Our target was a DUF5655 domain-containing protein from Chryseobacterium: METITQHQKQFQYAEAYISDMLMLKNIFLETQHLKKADHSFGLPFLLAKNDREVIAFASLIVNEKEKISFKIYDKNSMTEAEKRNFSSRAERYCRNNQTPNFQDPEQLKSSISSMISWLNTE

We started from this antibody Fv, numbered sequentially along each chain: VH: EVQLVQSGAEVKKPGSSVKVSCKASGGIFRDSLISWVRQAPGQGLEWMGGIIIVYDTANYAQKFQGRVTITADESTSTAYMELSSLRSEDTAVYYCARINMFVMKLDLSSWGQGTLVTVSS VL: NFMLTQPHSVSESPGKTVTISCTRSSGKFFRIFLYWYQQRPGSAPTTVIYRGKYRPSGVPDRFSGSIDSSSNSASLTISGLKTEDEADYYCQSLDSSLKYTVFGGGTKLTVL

Co-folded model of the target and the binder:
Amino acid sequence: METITQHQKQFQYAEAYISDMLMLKNIFLETQHLKKADHSFGLPFLLAKNDREVIAFASLIVNEKEKISFKIYDKNSMTEAEKRNFSSRAERYCRNNQTPNFQDPEQLKSSISSMISWLNTE
Amino acid sequence: EVQLVQSGAEVKKPGSSVKVSCKASGGIFRDSLISWVRQAPGQGLEWMGGIIIVYDTANYAQKFQGRVTITADESTSTAYMELSSLRSEDTAVYYCARINMFVMKLDLSSWGQGTLVTVSS
Amino acid sequence: NFMLTQPHSVSESPGKTVTISCTRSSGKFFRIFLYWYQQRPGSAPTTVIYRGKYRPSGVPDRFSGSIDSSSNSASLTISGLKTEDEADYYCQSLDSSLKYTVFGGGTKLTVL
């Protein structure tokens, strides 16, 4: 009896740091076809990595109802099932986080504006 | 919150090296930028270099490039600064300082208590 | 890289307000990289303002930080001065590449 091995992608998930933001801006601008980050870039909090390469990230935003939600930006390399799995993980992260950026829309807006001001320099 | 405790004072001869440790407790070490900052008698704060723990990436002020090495050991939550080819002008208090690099947390910056290094013959 | 320039000293009477400036030689200040430290004689520095405007727990609300983009300067304002505020004050910023940190020269505050 011959054993058949199937490869499934195993993503590593990591929290986002300030040092990641310039790289995440580049992913955002390329995937959104923009020249400058806007408020939909948000405040990134979770990364999906394949072999140490960041291929997607989840970012906090303030939606049209003035409530906190998140968006996922990916480098067109995730299947729909992989996107759903990452989205589930991002949602769980948000539910379990008690810091002000996850709880206070005005705090989050201020954080996003500060981030964008830096990222859009030159 | 994160507390930083440094190794004790040292007396060194010119031409030797010194290695100062900075042990972190009470928080998450890998979220840190650990900077090394020195202060000569009667002088201001002078940045020597720093290390971003999560990426194990050190950067140095141009003045100290080639003489300073900054490392970290995550298993012991300890950062190190080694300064070589010591001269009398290197007599100073050496501080480690921490900034939280995690985007989502708003926690305190911390300073170690300082380590006096005296270079004399 | 850039330089951060502070006045060498400032003085003011108890109960009054003082402002300590920190001027950046090139490029813009970004709030998320701006820190202010207080250092009393014989002691390690302590943080009084982080990320441009936030106070650590235990720092009185009479300490505030601001940035003026038109003059490319940051300010630490201390109102209701007390004798215990007498110290050296340093501004600090990371550069935009996140590789380097710059300190101001420090300002000696005397409360008379």

All structures and binding effects were predicted from computer models, not measured.

## Step 1: heavy R30V, light F33L

Heavy R30 grazed target Y17, while light F33 rested against target I18 and W118. The predicted verdict on heavy R30V with light F33L was an equivalent binder, so we stayed with the start. Leucine kept W118 but lost I18, suggesting that a smaller hydrophobic side chain could serve.

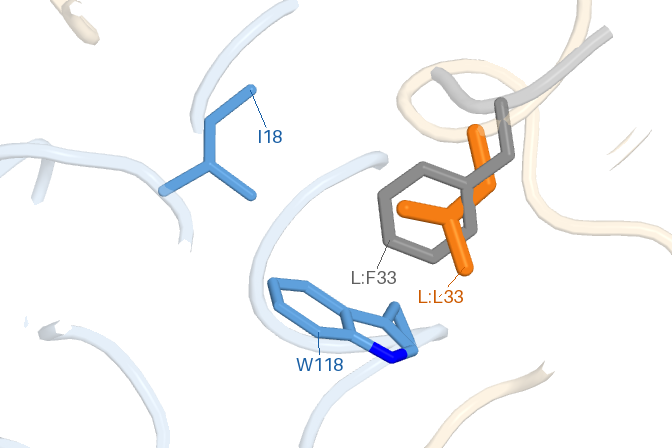
Light F33L beside target I18 and W118, with the old side chain gray, the new one orange and the target's residues blue. Throughout, dashed lines are the polar contacts of just the one model drawn; the description keeps to bonds found in a majority of the models.

## Step 2: light F33Y

Light F33Y added a hydroxyl to that same ring against target I18 and W118. With it, predicted affinity fell. No reliable pose emerged, so we could only suspect that a polar tip suited this greasy patch poorly.

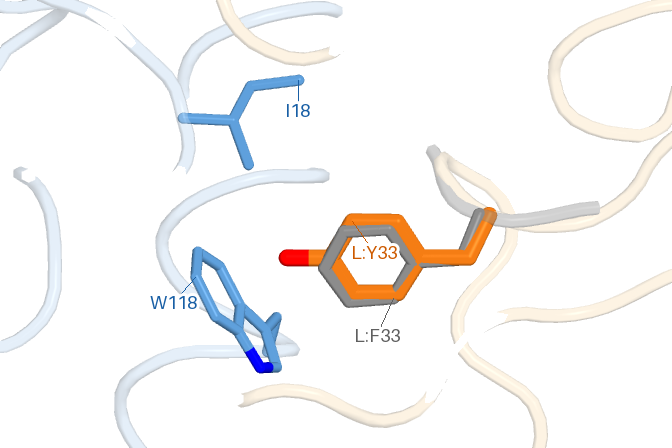
Light F33Y, laid onto the earlier design's pose, beside target I18 and W118.

## Step 3: light F33P

Next, proline replaced the ring facing target I18 and W118. In a word, the prediction for light F33P was worse. The model could not place the binder confidently. Proline may have removed packing surface or distorted CDR-L1.

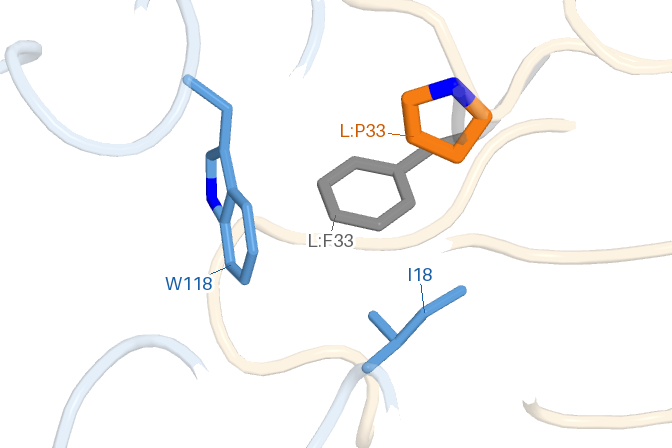
Light F33P on the earlier design's pose, with target I18 and W118.

## Step 4: light R31N, light I32N

Next door, light R31 brushed target S114, and light I32 leaned on target W118. Changing both to asparagine gave a computed loss in affinity. The pose was uncertain. Losing hydrophobic cover for the tryptophan was a plausible cause, though neither mutation was tested alone.

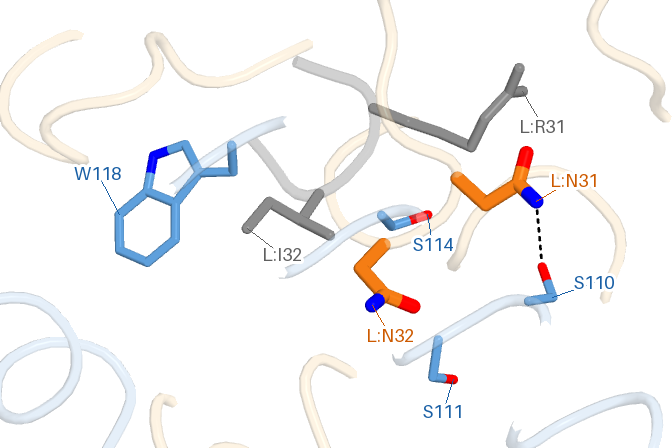
Light R31N and I32N near target S110, S111, S114 and W118.

## Step 5: heavy F102R, light Y54E

Heavy F102, in CDR-H3, lay against target E15 and Y17, while light Y54, in CDR-L2, skimmed target Q107 and S110. Heavy F102R with light Y54E was expected to raise affinity, and this became the running best.

Arginine preserved the packing and added a salt bridge to E15, while the new glutamate only grazed Q107. Heavy V103 also picked up target A16. Charge pairing was an attractive explanation, but we could not separate the two mutations.

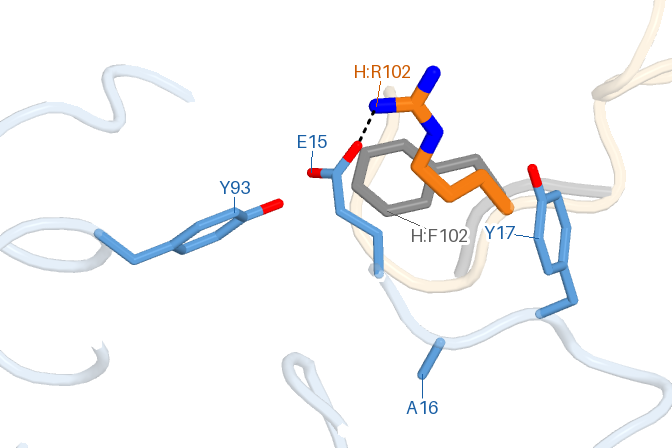
Heavy F102R among target E15, A16, Y17 and Y93.

## Step 6: light F30G

Light F30, in CDR-L1, covered target S117, W118 and T121. When light F30G was assessed, its modelled binding was far weaker than that of the running best, with no dependable pose. Glycine probably cost a broad contact with this helix, and may have loosened the loop too.

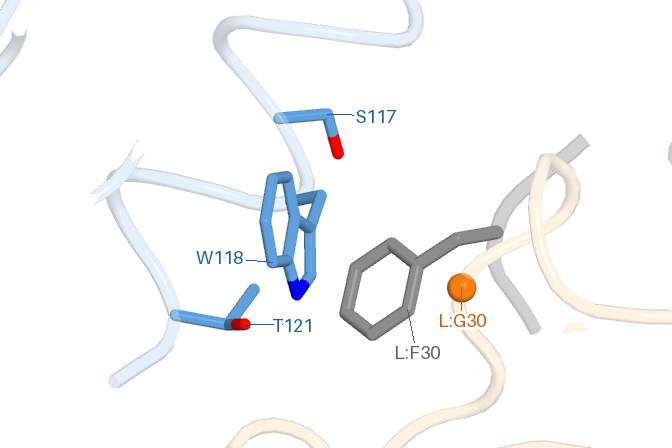
Light F30G beside target S117, W118 and T121.

## Step 7: heavy M104T

Heavy M104, in CDR-H3, reached into a hydrophobic cluster of target L43, F45, L60 and F102. The predicted verdict on heavy M104T was a greatly improved binder, and we carried it forward.

Threonine gave up L60, kept the other three, and made a backbone hydrogen bond to target N101. Elsewhere, heavy R102 gained a hydrogen bond to target Y93, and heavy V103 and light I32 both reached target M115. The shorter side chain apparently let the surrounding loops settle more snugly.

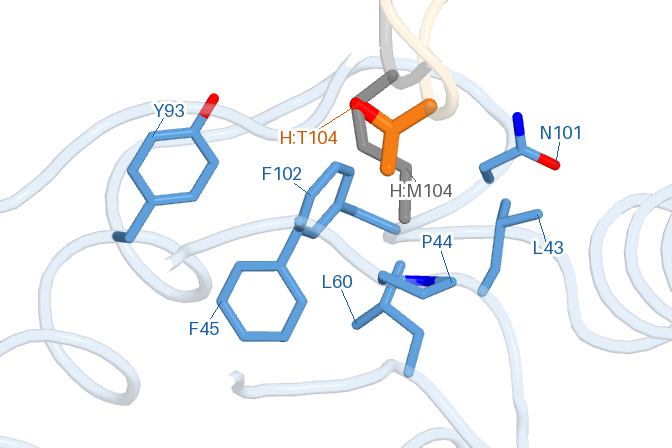
Heavy M104T among target L43, F45, L60, N101 and F102.

## Step 8: heavy Y55D, heavy T104M

Heavy Y55, in CDR-H2, touched target S19 and hydrogen-bonded to target D20, while heavy T104 sat in the cluster we just met. With heavy Y55D and T104M, predicted affinity fell.

Aspartate hydrogen-bonded to S19. Methionine regained target L60, but the bonds to target N101 and Y93 and both contacts with target M115 vanished. That reversal implicated methionine, leaving the aspartate's effect unresolved.

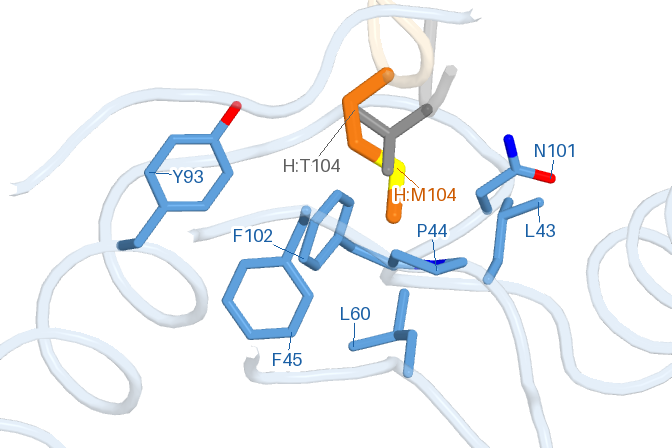
Heavy T104M among target L43, F45, L60, N101 and F102.

## Step 9: light I32H

Light I32 now rested on target M115. Summed up in a word, the prediction for light I32H was neutral, so isoleucine stayed. Histidine traded that packing for a backbone hydrogen bond to target S114, and light F33 gained target I18, perhaps balancing the loss.

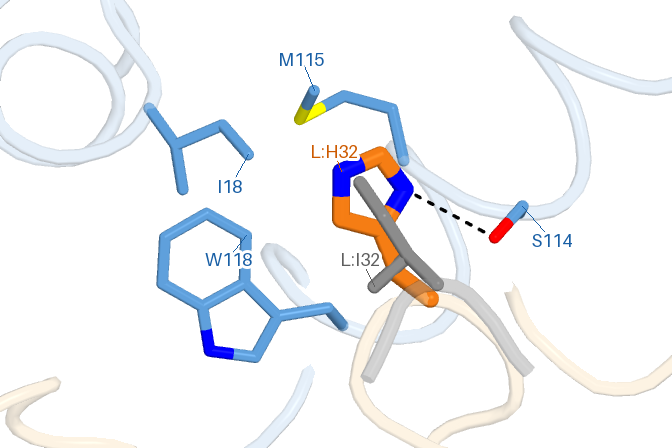
Light I32H near target I18, S114, M115 and W118.

## Step 10: light E54Q

Light E54 lay just within reach of target Q107 and S110. Light E54Q showed essentially no change in computed affinity and was set aside. Glutamine made the same faint contacts, while light R31 lost its hydrogen bonds to S110 and light F33 gained target I18. The negative charge seemed dispensable.

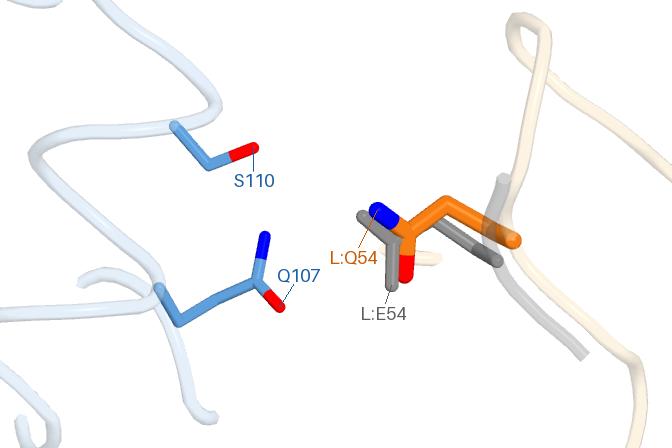
Light E54Q beside target Q107 and S110.

## Step 11: heavy Y55R

We returned to heavy Y55, still against target S19 and hydrogen-bonded to target D20. Heavy Y55R was expected to raise affinity, and it joined the running best.

In this model, arginine kept the S19 contact without the D20 bond, while light I32 gained target W118 and light F33 gained target I18. The benefit may have come from that distant packing, since the local contacts did not explain it.

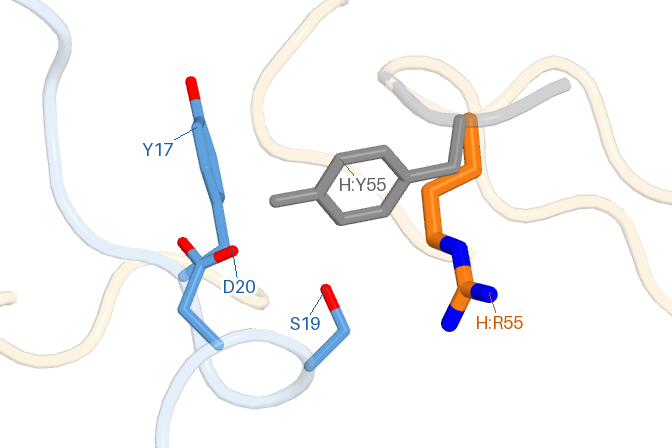
Heavy Y55R near target Y17, S19 and D20.

## Step 12: heavy L108P

Heavy L108, in CDR-H3, had no consistent contact with the target. The modelled binding of heavy L108P was stronger than that of the running best, so we kept it. Proline made no lasting contact either. It may have stiffened the loop in a useful shape, but the contacts offered no explanation.

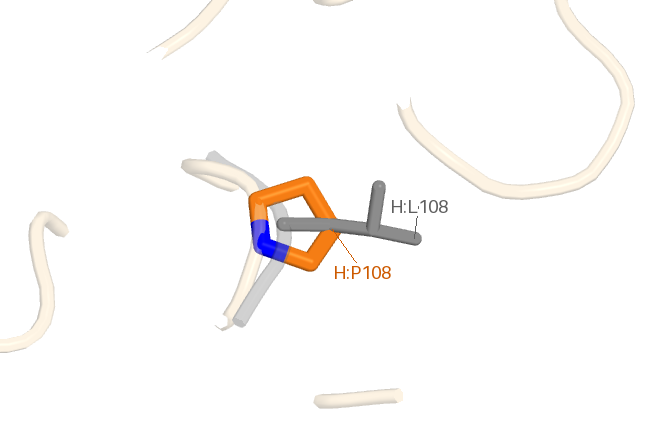
Heavy L108P, with no target residue close enough to draw.

## Step 13: heavy R102Y, light I32E

Heavy R102 lay along target E15 and Y17, with a salt bridge to E15 and a hydrogen bond to target Y93. Light I32 nestled against target S114, M115 and W118. The predicted verdict on heavy R102Y with light I32E was a severely impaired binder.

Tyrosine kept the packing and hydrogen bond but lost the salt bridge. Glutamate only grazed target S111 and S114, and light F30 slipped from target S117 and T121 toward M115. Despite a few new contacts, losing a charge pair and putting a charge beside a hydrophobic patch could both have hurt.

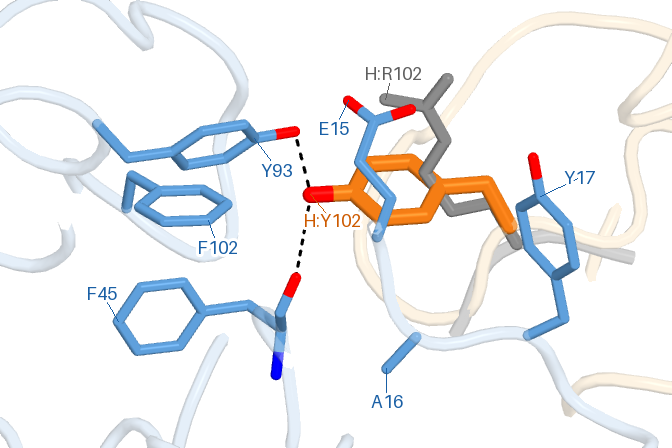
Heavy R102Y among target E15, A16, Y17 and Y93.

## Step 14: heavy D31L, heavy T104K

Heavy D31, in CDR-H1, touched and hydrogen-bonded to target Y17, while heavy T104 met target L43, F45, N101 and F102. Heavy D31L with T104K gave a large loss in computed affinity and no trustworthy pose. Leucine's side chain could not hydrogen-bond, and lysine brought length and charge to a greasy site. Either might have been responsible.

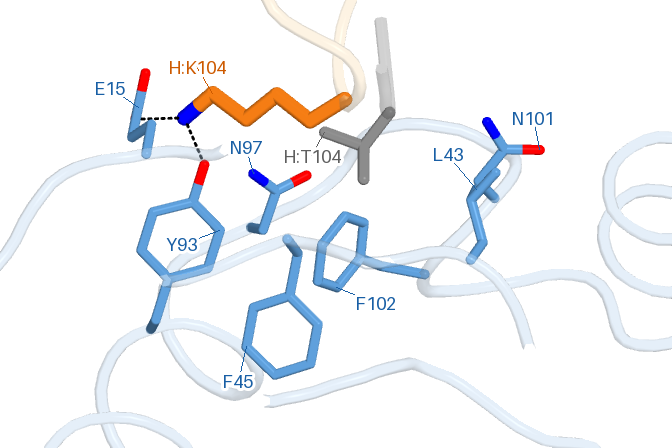
Heavy T104K near target L43, F45, N101 and F102.

## Step 15: heavy R30N

Heavy R30, also in CDR-H1, only brushed target Y17. Heavy R30N was expected to leave affinity intact and was not retained. Asparagine touched Y17 just as lightly, suggesting that little depended on this side chain.

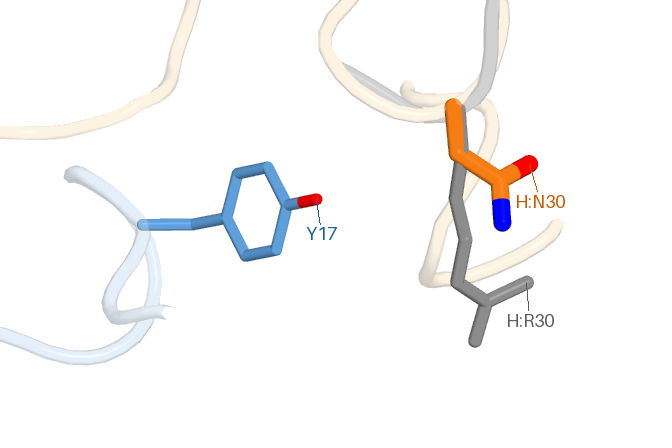
Heavy R30N beside target Y17.

## Step 16: heavy R55L

In the running best, heavy R55 now lay against target S19, hydrogen-bonded to its backbone and formed a salt bridge with target D20. The modelled binding of heavy R55L was on par with that design, so arginine stayed. Leucine scarcely reached S19, which suggested that those handsome polar bonds brought little net benefit.

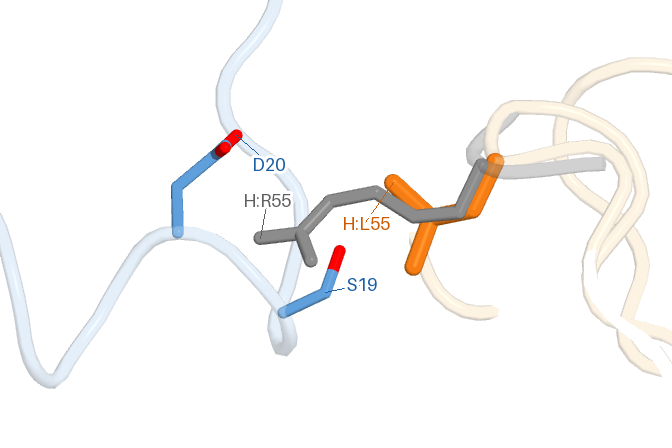
Heavy R55L beside target S19 and D20.

## Step 17: heavy R30K

Heavy R30K swapped one positive side chain for another at the fringe of target Y17. Predicted affinity stayed about where it was, and the running best stood. Lysine made the same glancing contact, again pointing to a tolerant position.

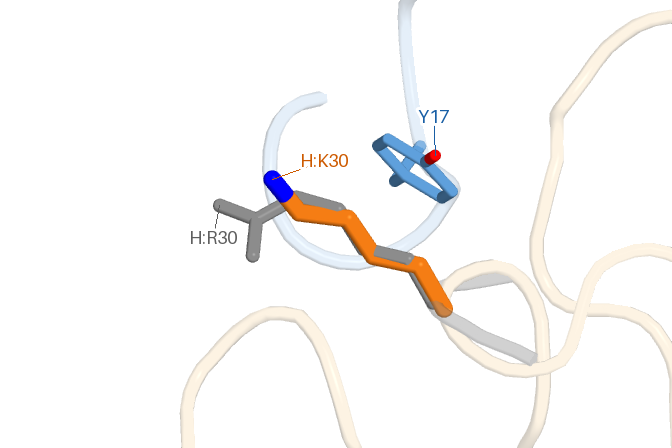
Heavy R30K beside target Y17.

## What the predictions favored

The best design of the series carried heavy Y55R, F102R, M104T and L108P with light Y54E, and was predicted to bind far better than the start.

Its sequence was: VH: EVQLVQSGAEVKKPGSSVKVSCKASGGIFRDSLISWVRQAPGQGLEWMGGIIIVRDTANYAQKFQGRVTITADESTSTAYMELSSLRSEDTAVYYCARINMRVTKLDPSSWGQGTLVTVSS VL: NFMLTQPHSVSESPGKTVTISCTRSSGKFFRIFLYWYQQRPGSAPTTVIYRGKERPSGVPDRFSGSIDSSSNSASLTISGLKTEDEADYYCQSLDSSLKYTVFGGGTKLTVL

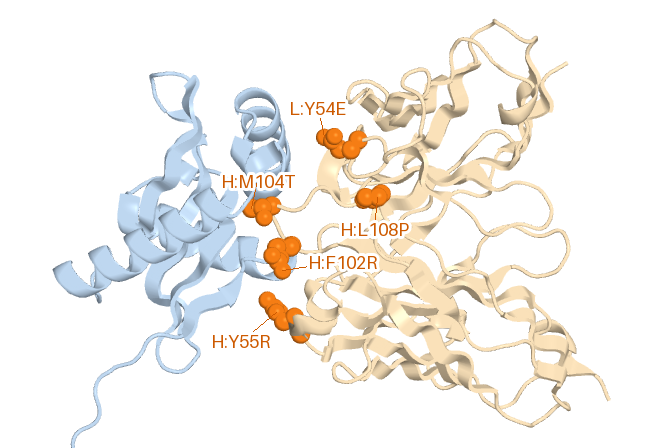
The whole final complex, with the target pale blue, the binder pale orange and the side chains that differ from the start as orange spheres.

So what did this target want? In the confidently modelled final interface, CDR-H3 took the center. Heavy M101 and V103 made backbone hydrogen bonds with target I18 and A16. The predictions favored compact threonine over methionine at heavy 104 and proline at heavy 108. They also favored designs with arginine at heavy 102, opposite target E15, although that position never changed alone.

Around target W118, the predictions favored hydrophobic cover: phenylalanine at light 30, phenylalanine or leucine at light 33, and isoleucine at light 32, where histidine also served. Heavy 55 preferred arginine to tyrosine, with leucine doing about as well as arginine. Heavy 30 was permissive, and light 54 needed no charge.

The predictions argued against glycine at light 30 and tyrosine or proline at light 33. More tentatively, because the evidence came from paired mutations, they discouraged asparagine or glutamate at light 32, lysine at heavy 104, and giving up the hydrogen bond from heavy D31 to target Y17.